Side-chain swaps in a minibinder against a GNAT family N-acetyltransferase

A glutamate sits among alanines, leucines and a valine on a helical face of the target, a GNAT family N-acetyltransferase from a Rhodospirillaceae bacterium. A 63-residue minibinder was edited against this face, each variant built on the best design so far. All structures and binding effects here were computed, and none was measured.

Target sequence: MNTALQTLETERLILRPFVAADLAALTPIYGDAAVMAIRKLGVQTPAQTELELVAIIDHWARHGFGLWAVLDRRGGALLGECGLRYRAPVQAEDSEIEISYGLATAAWGRGLATEASLAAMAHGFDVIGLTEIVAVAKASNQASHWVMEKLGMHLAETWGRDGLGRVKYIVNAEEFKKPAMRKTIHEAL

Starting binder: NEDEEDVTEEERKEAIKELKKILKKLRKGKTEETEKEFAAVSERARKVLTTEERFKILLKYLQ

In silico complex, binder last:
Amino acid sequence: MNTALQTLETERLILRPFVAADLAALTPIYGDAAVMAIRKLGVQTPAQTELELVAIIDHWARHGFGLWAVLDRRGGALLGECGLRYRAPVQAEDSEIEISYGLATAAWGRGLATEASLAAMAHGFDVIGLTEIVAVAKASNQASHWVMEKLGMHLAETWGRDGLGRVKYIVNAEEFKKPAMRKTIHEAL
Amino acid sequence: NEDEEDVTEEERKEAIKELKKILKKLRKGKTEETEKEFAAVSERARKVLTTEERFKILLKYLQ
């Protein structure tokens, strides 16, 4: 509801709630096979991207948090998305909240996914009052595991068989705020 | 640019009707054929309707 309170700034990024005008910039990102190869959503047509953007905006309206538009602090270019979302379409108070991100390939290899995720998680714990955040990834996706570990998350579950496995990482507010994490958060923000 | 100046109220109403119809089909079941129809209808709708008009329709479909 209050967009000013929901905008985050980091060393290199601005994270703000998505708006309808972001459709044009988001479309090529969601249509990029390299970006979407590891994501459950998969490569999206322009029509599918529009539906997804509407869903992102609706989550913000319903819950007061969601996936942020990740902008380059220099020049304001949309780099992708990062944020917090209920894992199930129909939410109960016990529904898990996950951290999720997807950045354009030009943003890879620069620590930006970690930087954005740290800001989003700090907001979730400190402002929204969340108690716990999860992340789910393929067991084979080593890059995602490294990001989750840098976020201070720890392995909680594995499931699936024979290379088709998935992992769930988890962190609660107390663990995220430990002194060991304060330096990492400070440098990112 | 000529599409914006040539759009009539009848064309707007037809685009809205088409978009609502395909969204109802998608709610009943997503198939390759239905997704292709959605892409085509959405392409035509983008030439006739504003982003804000399309978002209102899509939002109602999600609710």
């Amino acid at each position: 509801m209050n967009t000013a309170l929901q905008t985050l700034e980091t060393e290199r990024l601005i994270l703000r709630p998505f708006v309808a005008a972001d459709l044009a910039a988001l479309t090529p990102i969601y249509g990029d096979a390299a970006v979407m190869a590891i994501r459950k959503l998969g490569v999206q047509t322009p029509a599918q991207t529009e539906l997804e953007l509407v869903a992102i905006i609706d989550h913000w309206a319903r819950h007061g948090f969601g996936l942020w538009a990740v902008l380059d602090r220099r020049g304001g270019a949309l780099l992708g998305e990062c944020g917090l979302r209920y894992r199930a379409p129909v939410q109960a108070e016990d529904s898990e909240i996950e951290i999720s991100y997807g950045l354009a390939t030009a943003a890879w290899g620069r620590g930006l996914a970690t930087e954005a995720s740290l800001a989003a998680m700090a907001h979730g714990f400190d402002v929204i009052g969340l108690t716990e955040i999860v992340a789910v990834a393929k067991a084979s996706n080593q890059a995602s595991h490294w990001v989750m570990e840098k976020l201070g998350m720890h392995l909680a579950e594995t499931w699936g068989r024979d290379g088709l496995g998935r992992v769930k990482y988890i962190v609660n507010a107390e663990e995220f705020k430990k002194p060991a994490m304060r330096k990492t958060i400070h440098e990112a923000l | 640019n000529e599409d914006e100046e040539d759009v009539t109220e009848e064309e707007r109403k037809e685009a809205i009707k088409e978009l609502k119809k395909i969204l109802k089909k998608l709610r009943k079941g997503k198939t390759e054929e239905t997704e292709k129809e959605f892409a085509a209808v959405s392409e035509r709708a983008r030439k006739v309707l504003t982003t804000e008009e399309r978002f209102k329709i899509l939002l109602k479909y999600l609710q």

At the start, the binder's third helix lay across target Glu50, Leu51 and Val54, while its second helix met target Ala47 and Gln48.

The first variant changed binder Arg54 to Asn and Tyr61 to Thr. The arginine had formed a salt bridge with target Glu50, and the tyrosine had rested on target Leu51. The swaps were predicted to make binding far worse. No reliable pose emerged, and either lost contact could have been responsible.

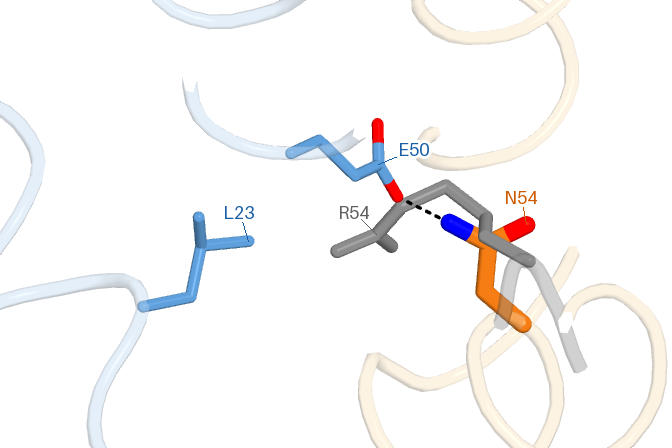
Arg54 to Asn near target Leu23 and Glu50, with the old side chain in gray, the new in orange and target residues in blue. Each close-up shows one of several predicted models, with close polar atoms joined by dashes; the description keeps to bonds found in a majority of the models.

Binder Lys30, a loop residue with no lasting target contact, was changed to Arg. With arginine installed, the design was predicted to be a superior binder, and the swap was kept. Arg30 only grazed target Gln48 and Leu51. Its broader charged tip may suit this edge of an acidic site, though such light contact explains little.

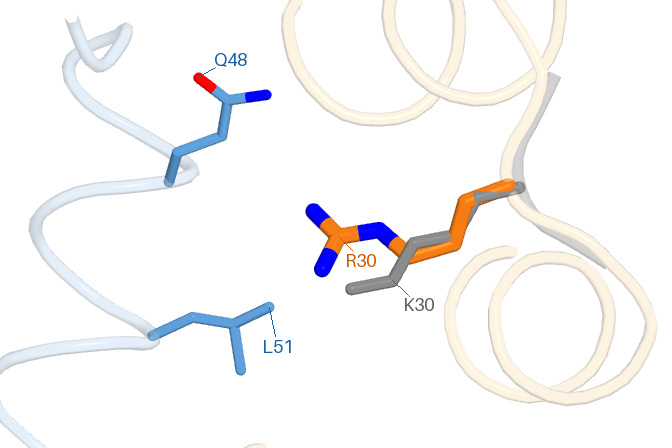
Lys30 to Arg beside target Gln48 and Leu51.

Ser42 to Tyr replaced a small side chain on the binder's second helix that touched target Ala47. The computed affinity came out ahead of the best design so far, and this swap was carried forward too. The tyrosine lay against target Pro46, Ala47 and Glu50 and hydrogen-bonded to the glutamate. Covering surface beyond the serine's reach probably helped, even though binder Phe55 lost touch with target Glu50 and Leu53.

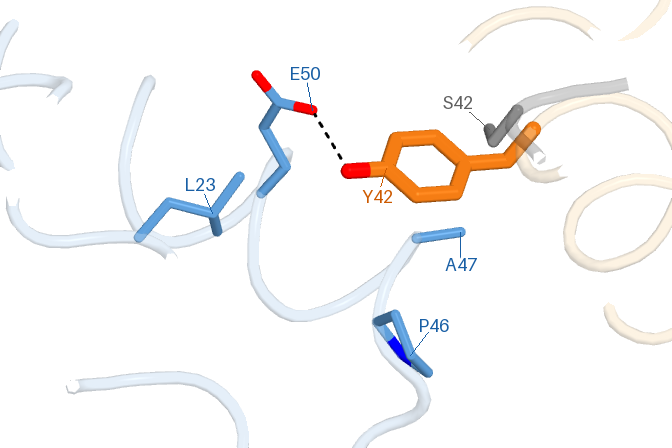
Ser42 to Tyr among target Leu23, Pro46, Ala47 and Glu50.

Phe55 to Ile altered a third-helix residue that spanned target Ala20, Val54 and Ile57. The swap was predicted to weaken binding greatly. Isoleucine held on to Val54 alone, which suggests that a shorter, branched side chain could not bridge this hydrophobic patch.

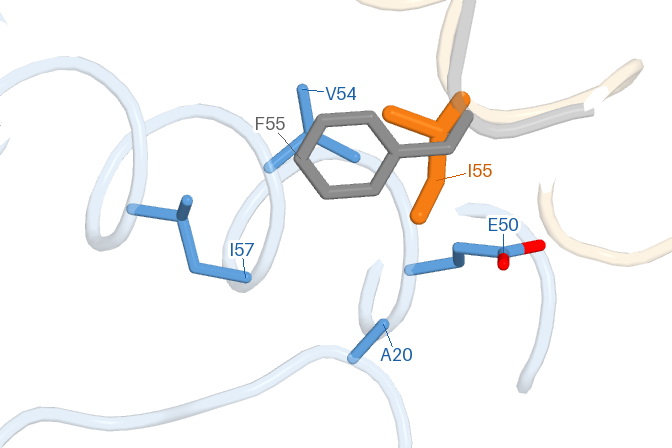
Phe55 to Ile with target Ala20, Glu50, Val54 and Ile57.

Another variant combined binder Arg54 to Gln with Gln63 to Leu. The arginine had paired with target Glu50, while the terminal glutamine had brushed target Asp58 and Arg62. With both installed, the design was expected to be a far inferior binder. It had no dependable pose. The missing salt bridge was the likelier cause, but the swaps were not separated.

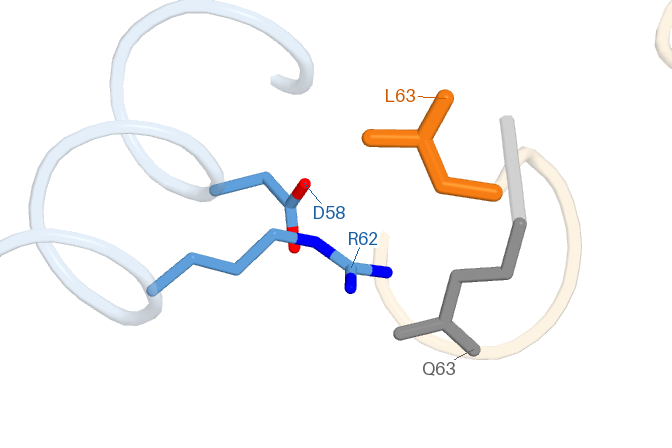
Gln63 to Leu near target Asp58 and Arg62.

Binder Phe55, resting on target Ala20, Val54 and Ile57, was next changed to Leu. Predicted affinity fell far behind the best design so far. Leucine reached Ala20 and Val54 but missed Ile57. Hydrophobicity alone was apparently insufficient without the ring's length and breadth.

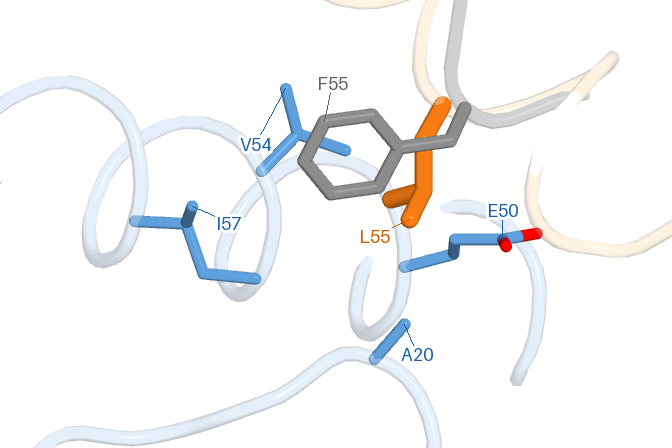
Phe55 to Leu with target Ala20, Glu50, Val54 and Ile57.

Arg30 to Tyr came together with Glu43 to Ile. The binder's arginine had lightly touched target Gln48 and Leu51, and its glutamate had skimmed target Pro46. In the model, the pair made binding far worse. Tyr30 hydrogen-bonded to Gln48, and Ile43 made no lasting contact. Losing the loop's positive charge may have mattered, but neither swap could be blamed alone.

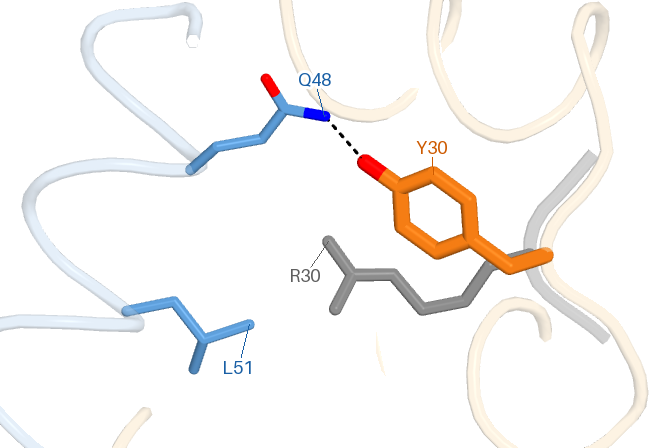
Arg30 to Tyr beside target Gln48 and Leu51.

Tyr42 to Glu replaced the binder ring that covered target Pro46, Ala47 and Glu50 and hydrogen-bonded to the last. The result was predicted to be an inferior binder. Glu42 lay against target Glu50, where the like charges probably repelled. Binder Leu58, Tyr61 and Leu62 all left target Leu51, and gains elsewhere, including a salt bridge from binder Arg30 to target Glu52, evidently did not compensate.

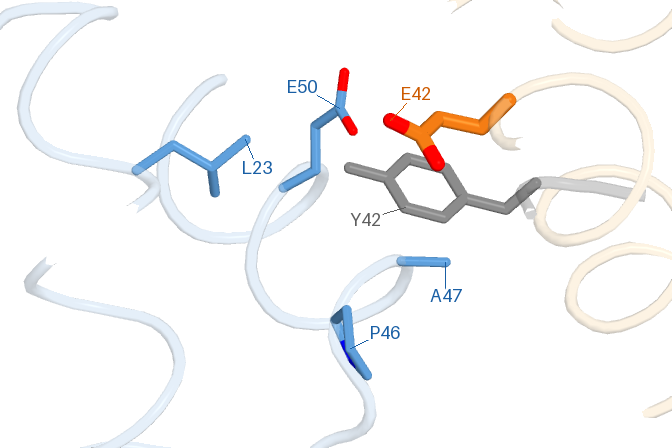
Tyr42 to Glu among target Leu23, Pro46, Ala47 and Glu50.

Leu59 to Ile changed a third-helix residue lying on target Val54 and Asp58. The computed affinity came out about even, so leucine stayed. Isoleucine made the same contacts, suggesting that this spot accepts either shape.

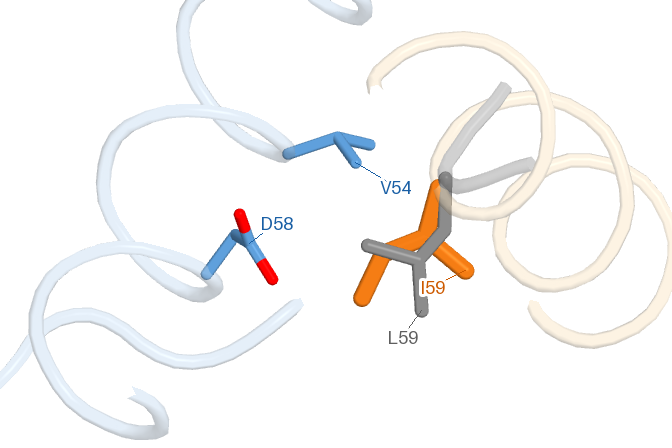
Leu59 to Ile against target Val54 and Asp58.

Binder Glu35, which hydrogen-bonded to target Gln48 from the second helix, was changed to Tyr. The swap was predicted to make the design bind much worse. The ring leaned on Gln48 without the hydrogen bond, and binder Phe55 regained target Glu50. Bulk seemed a poor substitute for a polar partner to the glutamine's amide.

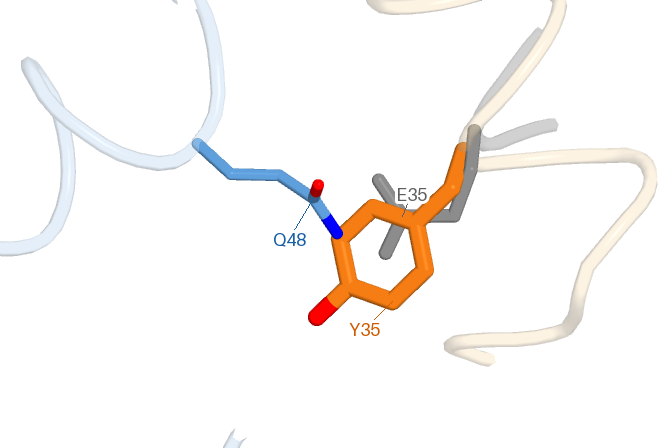
Glu35 to Tyr beside target Gln48.

Arg54 to Tyr, made alone, removed the binder's salt bridge to target Glu50. With tyrosine installed, the design was expected to be a far poorer binder. No trustworthy pose was found. All three neutral replacements at this position had now shared that result, pointing to the long, positive side chain as an anchor.

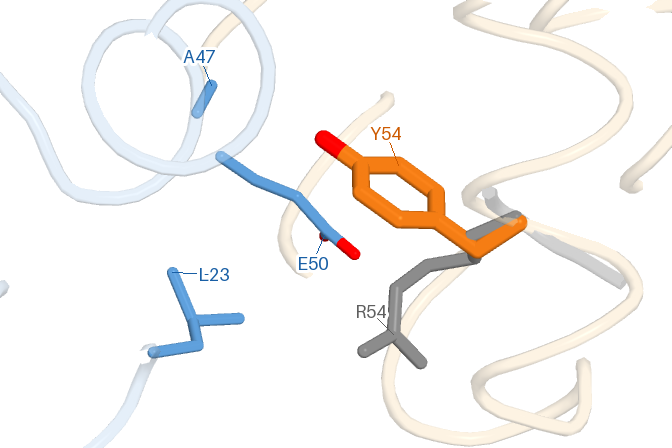
Arg54 to Tyr near target Leu23, Ala47 and Glu50, with the variant laid onto the earlier design's pose.

Binder Glu43, in faint contact with target Pro46, was changed to Tyr. Modelled affinity was roughly level with the best design so far, and the swap was not kept. The tyrosine found no stable partner, so this position probably contributed little to the interface.

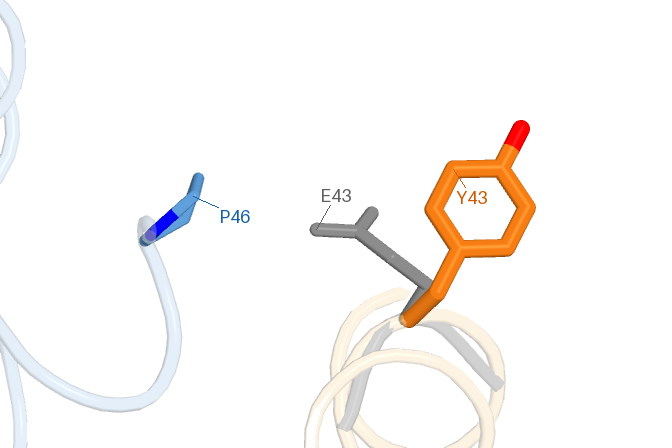
Glu43 to Tyr near target Pro46.

Phe38 to Leu shrank a second-helix side chain that sat on target Ala47. The swap was predicted to make binding worse. Leucine still touched Ala47, but binder Leu62 lost target Leu51. The larger ring may have supported the packing around it.

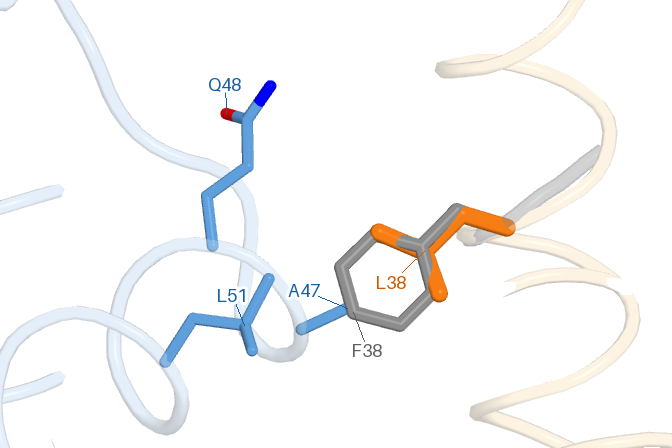
Phe38 to Leu with target Ala47, Gln48 and Leu51.

Leu23 to Ala and Ala40 to Glu were made together, on the binder's first and second helices, where neither residue had a steady target contact. With both installed, the design was predicted to be a superior binder, and both were kept. The new residues also stayed off the target, but the interface shifted. Binder Leu26 and Arg30 took over target Leu51 from binder Leu58 and Tyr61, and Arg30 formed a salt bridge with target Glu52. Binder Tyr42 lost its hydrogen bond to target Glu50. The benefit was presumably indirect and could not be assigned to either swap.

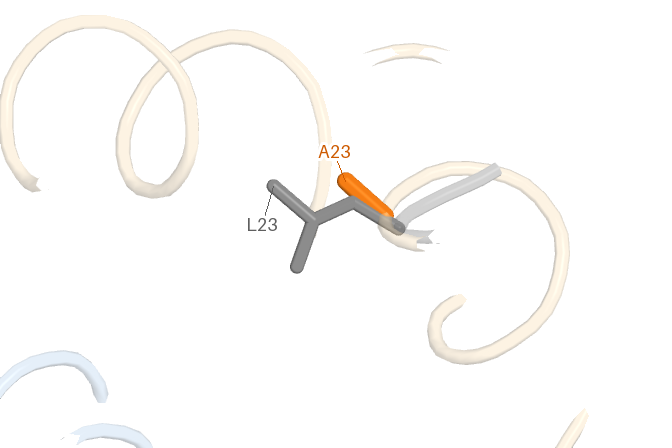
Leu23 to Ala in the binder, with the old binder laid onto the new pose and no target residue close enough to draw.

Gln63 to Ile altered the binder's terminal residue, which had just reached target Asp58 and Arg62. The computed affinity came out about even, and glutamine was retained. Isoleucine settled against target Val54 and Asp58, but packing by a probably mobile chain end seemed to add little.

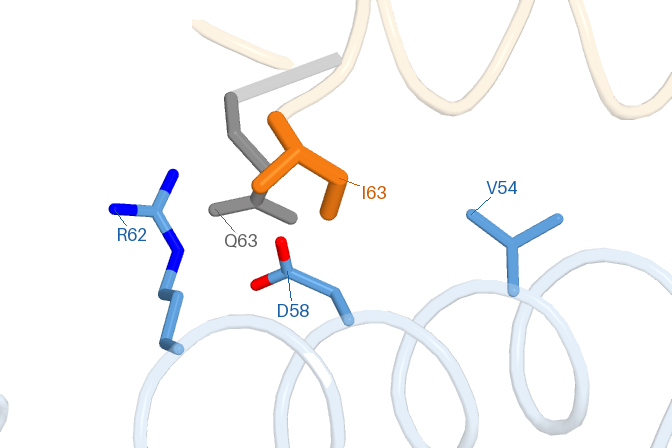
Gln63 to Ile near target Val54, Asp58 and Arg62.

Binder Tyr42, now lying on target Pro46, Ala47 and Glu50 without a hydrogen bond, was changed to Ile. The swap was predicted to leave binding much the same and was not adopted. Isoleucine kept Ala47 and Glu50, while binder Arg46 took up target Pro46 and hydrogen-bonded to its backbone. Other contacts slipped, including those of binder Glu35 with target Gln48 and binder Phe38 with target Ala47. Gains and losses may have cancelled, with a sizeable uncharged side chain being enough here.

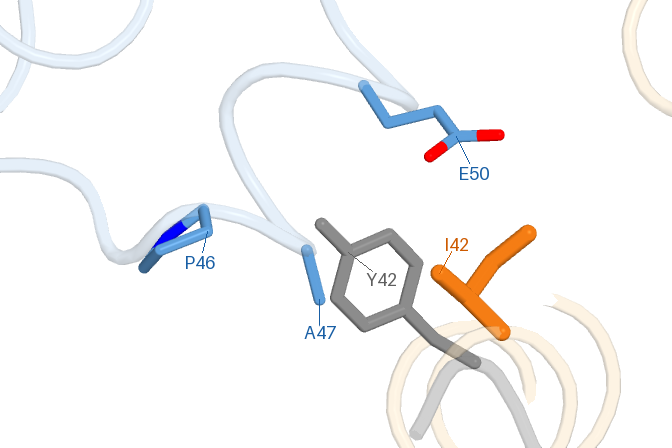
Tyr42 to Ile with target Pro46, Ala47 and Glu50.

Phe55 to Gln put a polar side chain where the binder's ring now touched target Ala20, Glu50, Leu53, Val54 and Ile57. The design was predicted to be a far inferior binder. Glutamine kept only Ala20 and Glu50, and binder Arg54 added some packing on that glutamate. Like isoleucine and leucine, glutamine missed Ile57, again suggesting that the patch needed the full ring.

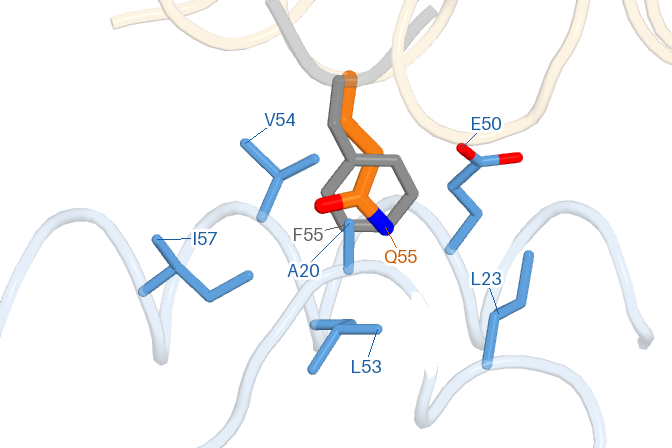
Phe55 to Gln among target Ala20, Leu23, Glu50, Leu53, Val54 and Ile57.

The best design overall carried Leu23 to Ala, Lys30 to Arg, Ala40 to Glu and Ser42 to Tyr. It was predicted to bind far better than the start, with a confidently modelled interface.

Final binder: NEDEEDVTEEERKEAIKELKKIAKKLRKGRTEETEKEFAEVYERARKVLTTEERFKILLKYLQ

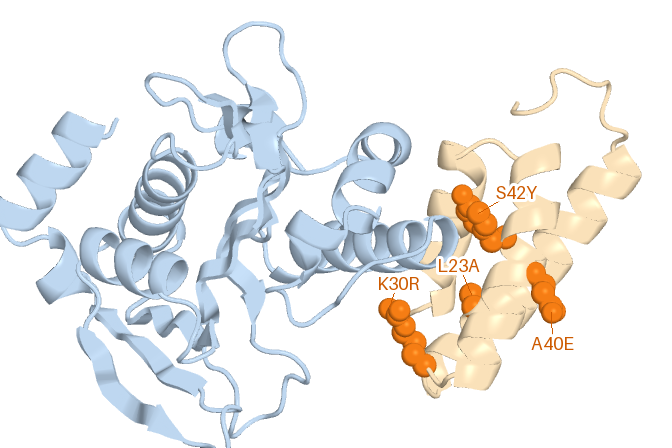
The final complex, with the target in pale blue, the binder in pale orange and the side chains changed from the start as orange spheres.

For this target, the predictions favored two anchors on the binder's third helix: Arg54 paired with target Glu50, and Phe55 spread over target Ala20, Leu53, Val54 and Ile57. Binder Thr51, Leu58 and Leu59 packed around them, with isoleucine tolerated at 59. On the second helix, they favored Glu35 as a partner for target Gln48, Phe38 over target Ala47 and Leu51, and a large uncharged residue, tyrosine or isoleucine, at 42. Binder Leu26 and Arg30 covered target Leu51, with the arginine also pairing with target Glu52, while binder positions 43 and 63 seemed to matter little. The predictions argued against a neutral residue at binder position 54, smaller side chains at 55 or 38, tyrosine at 35, and a negative charge at 42 beside the target's Glu50.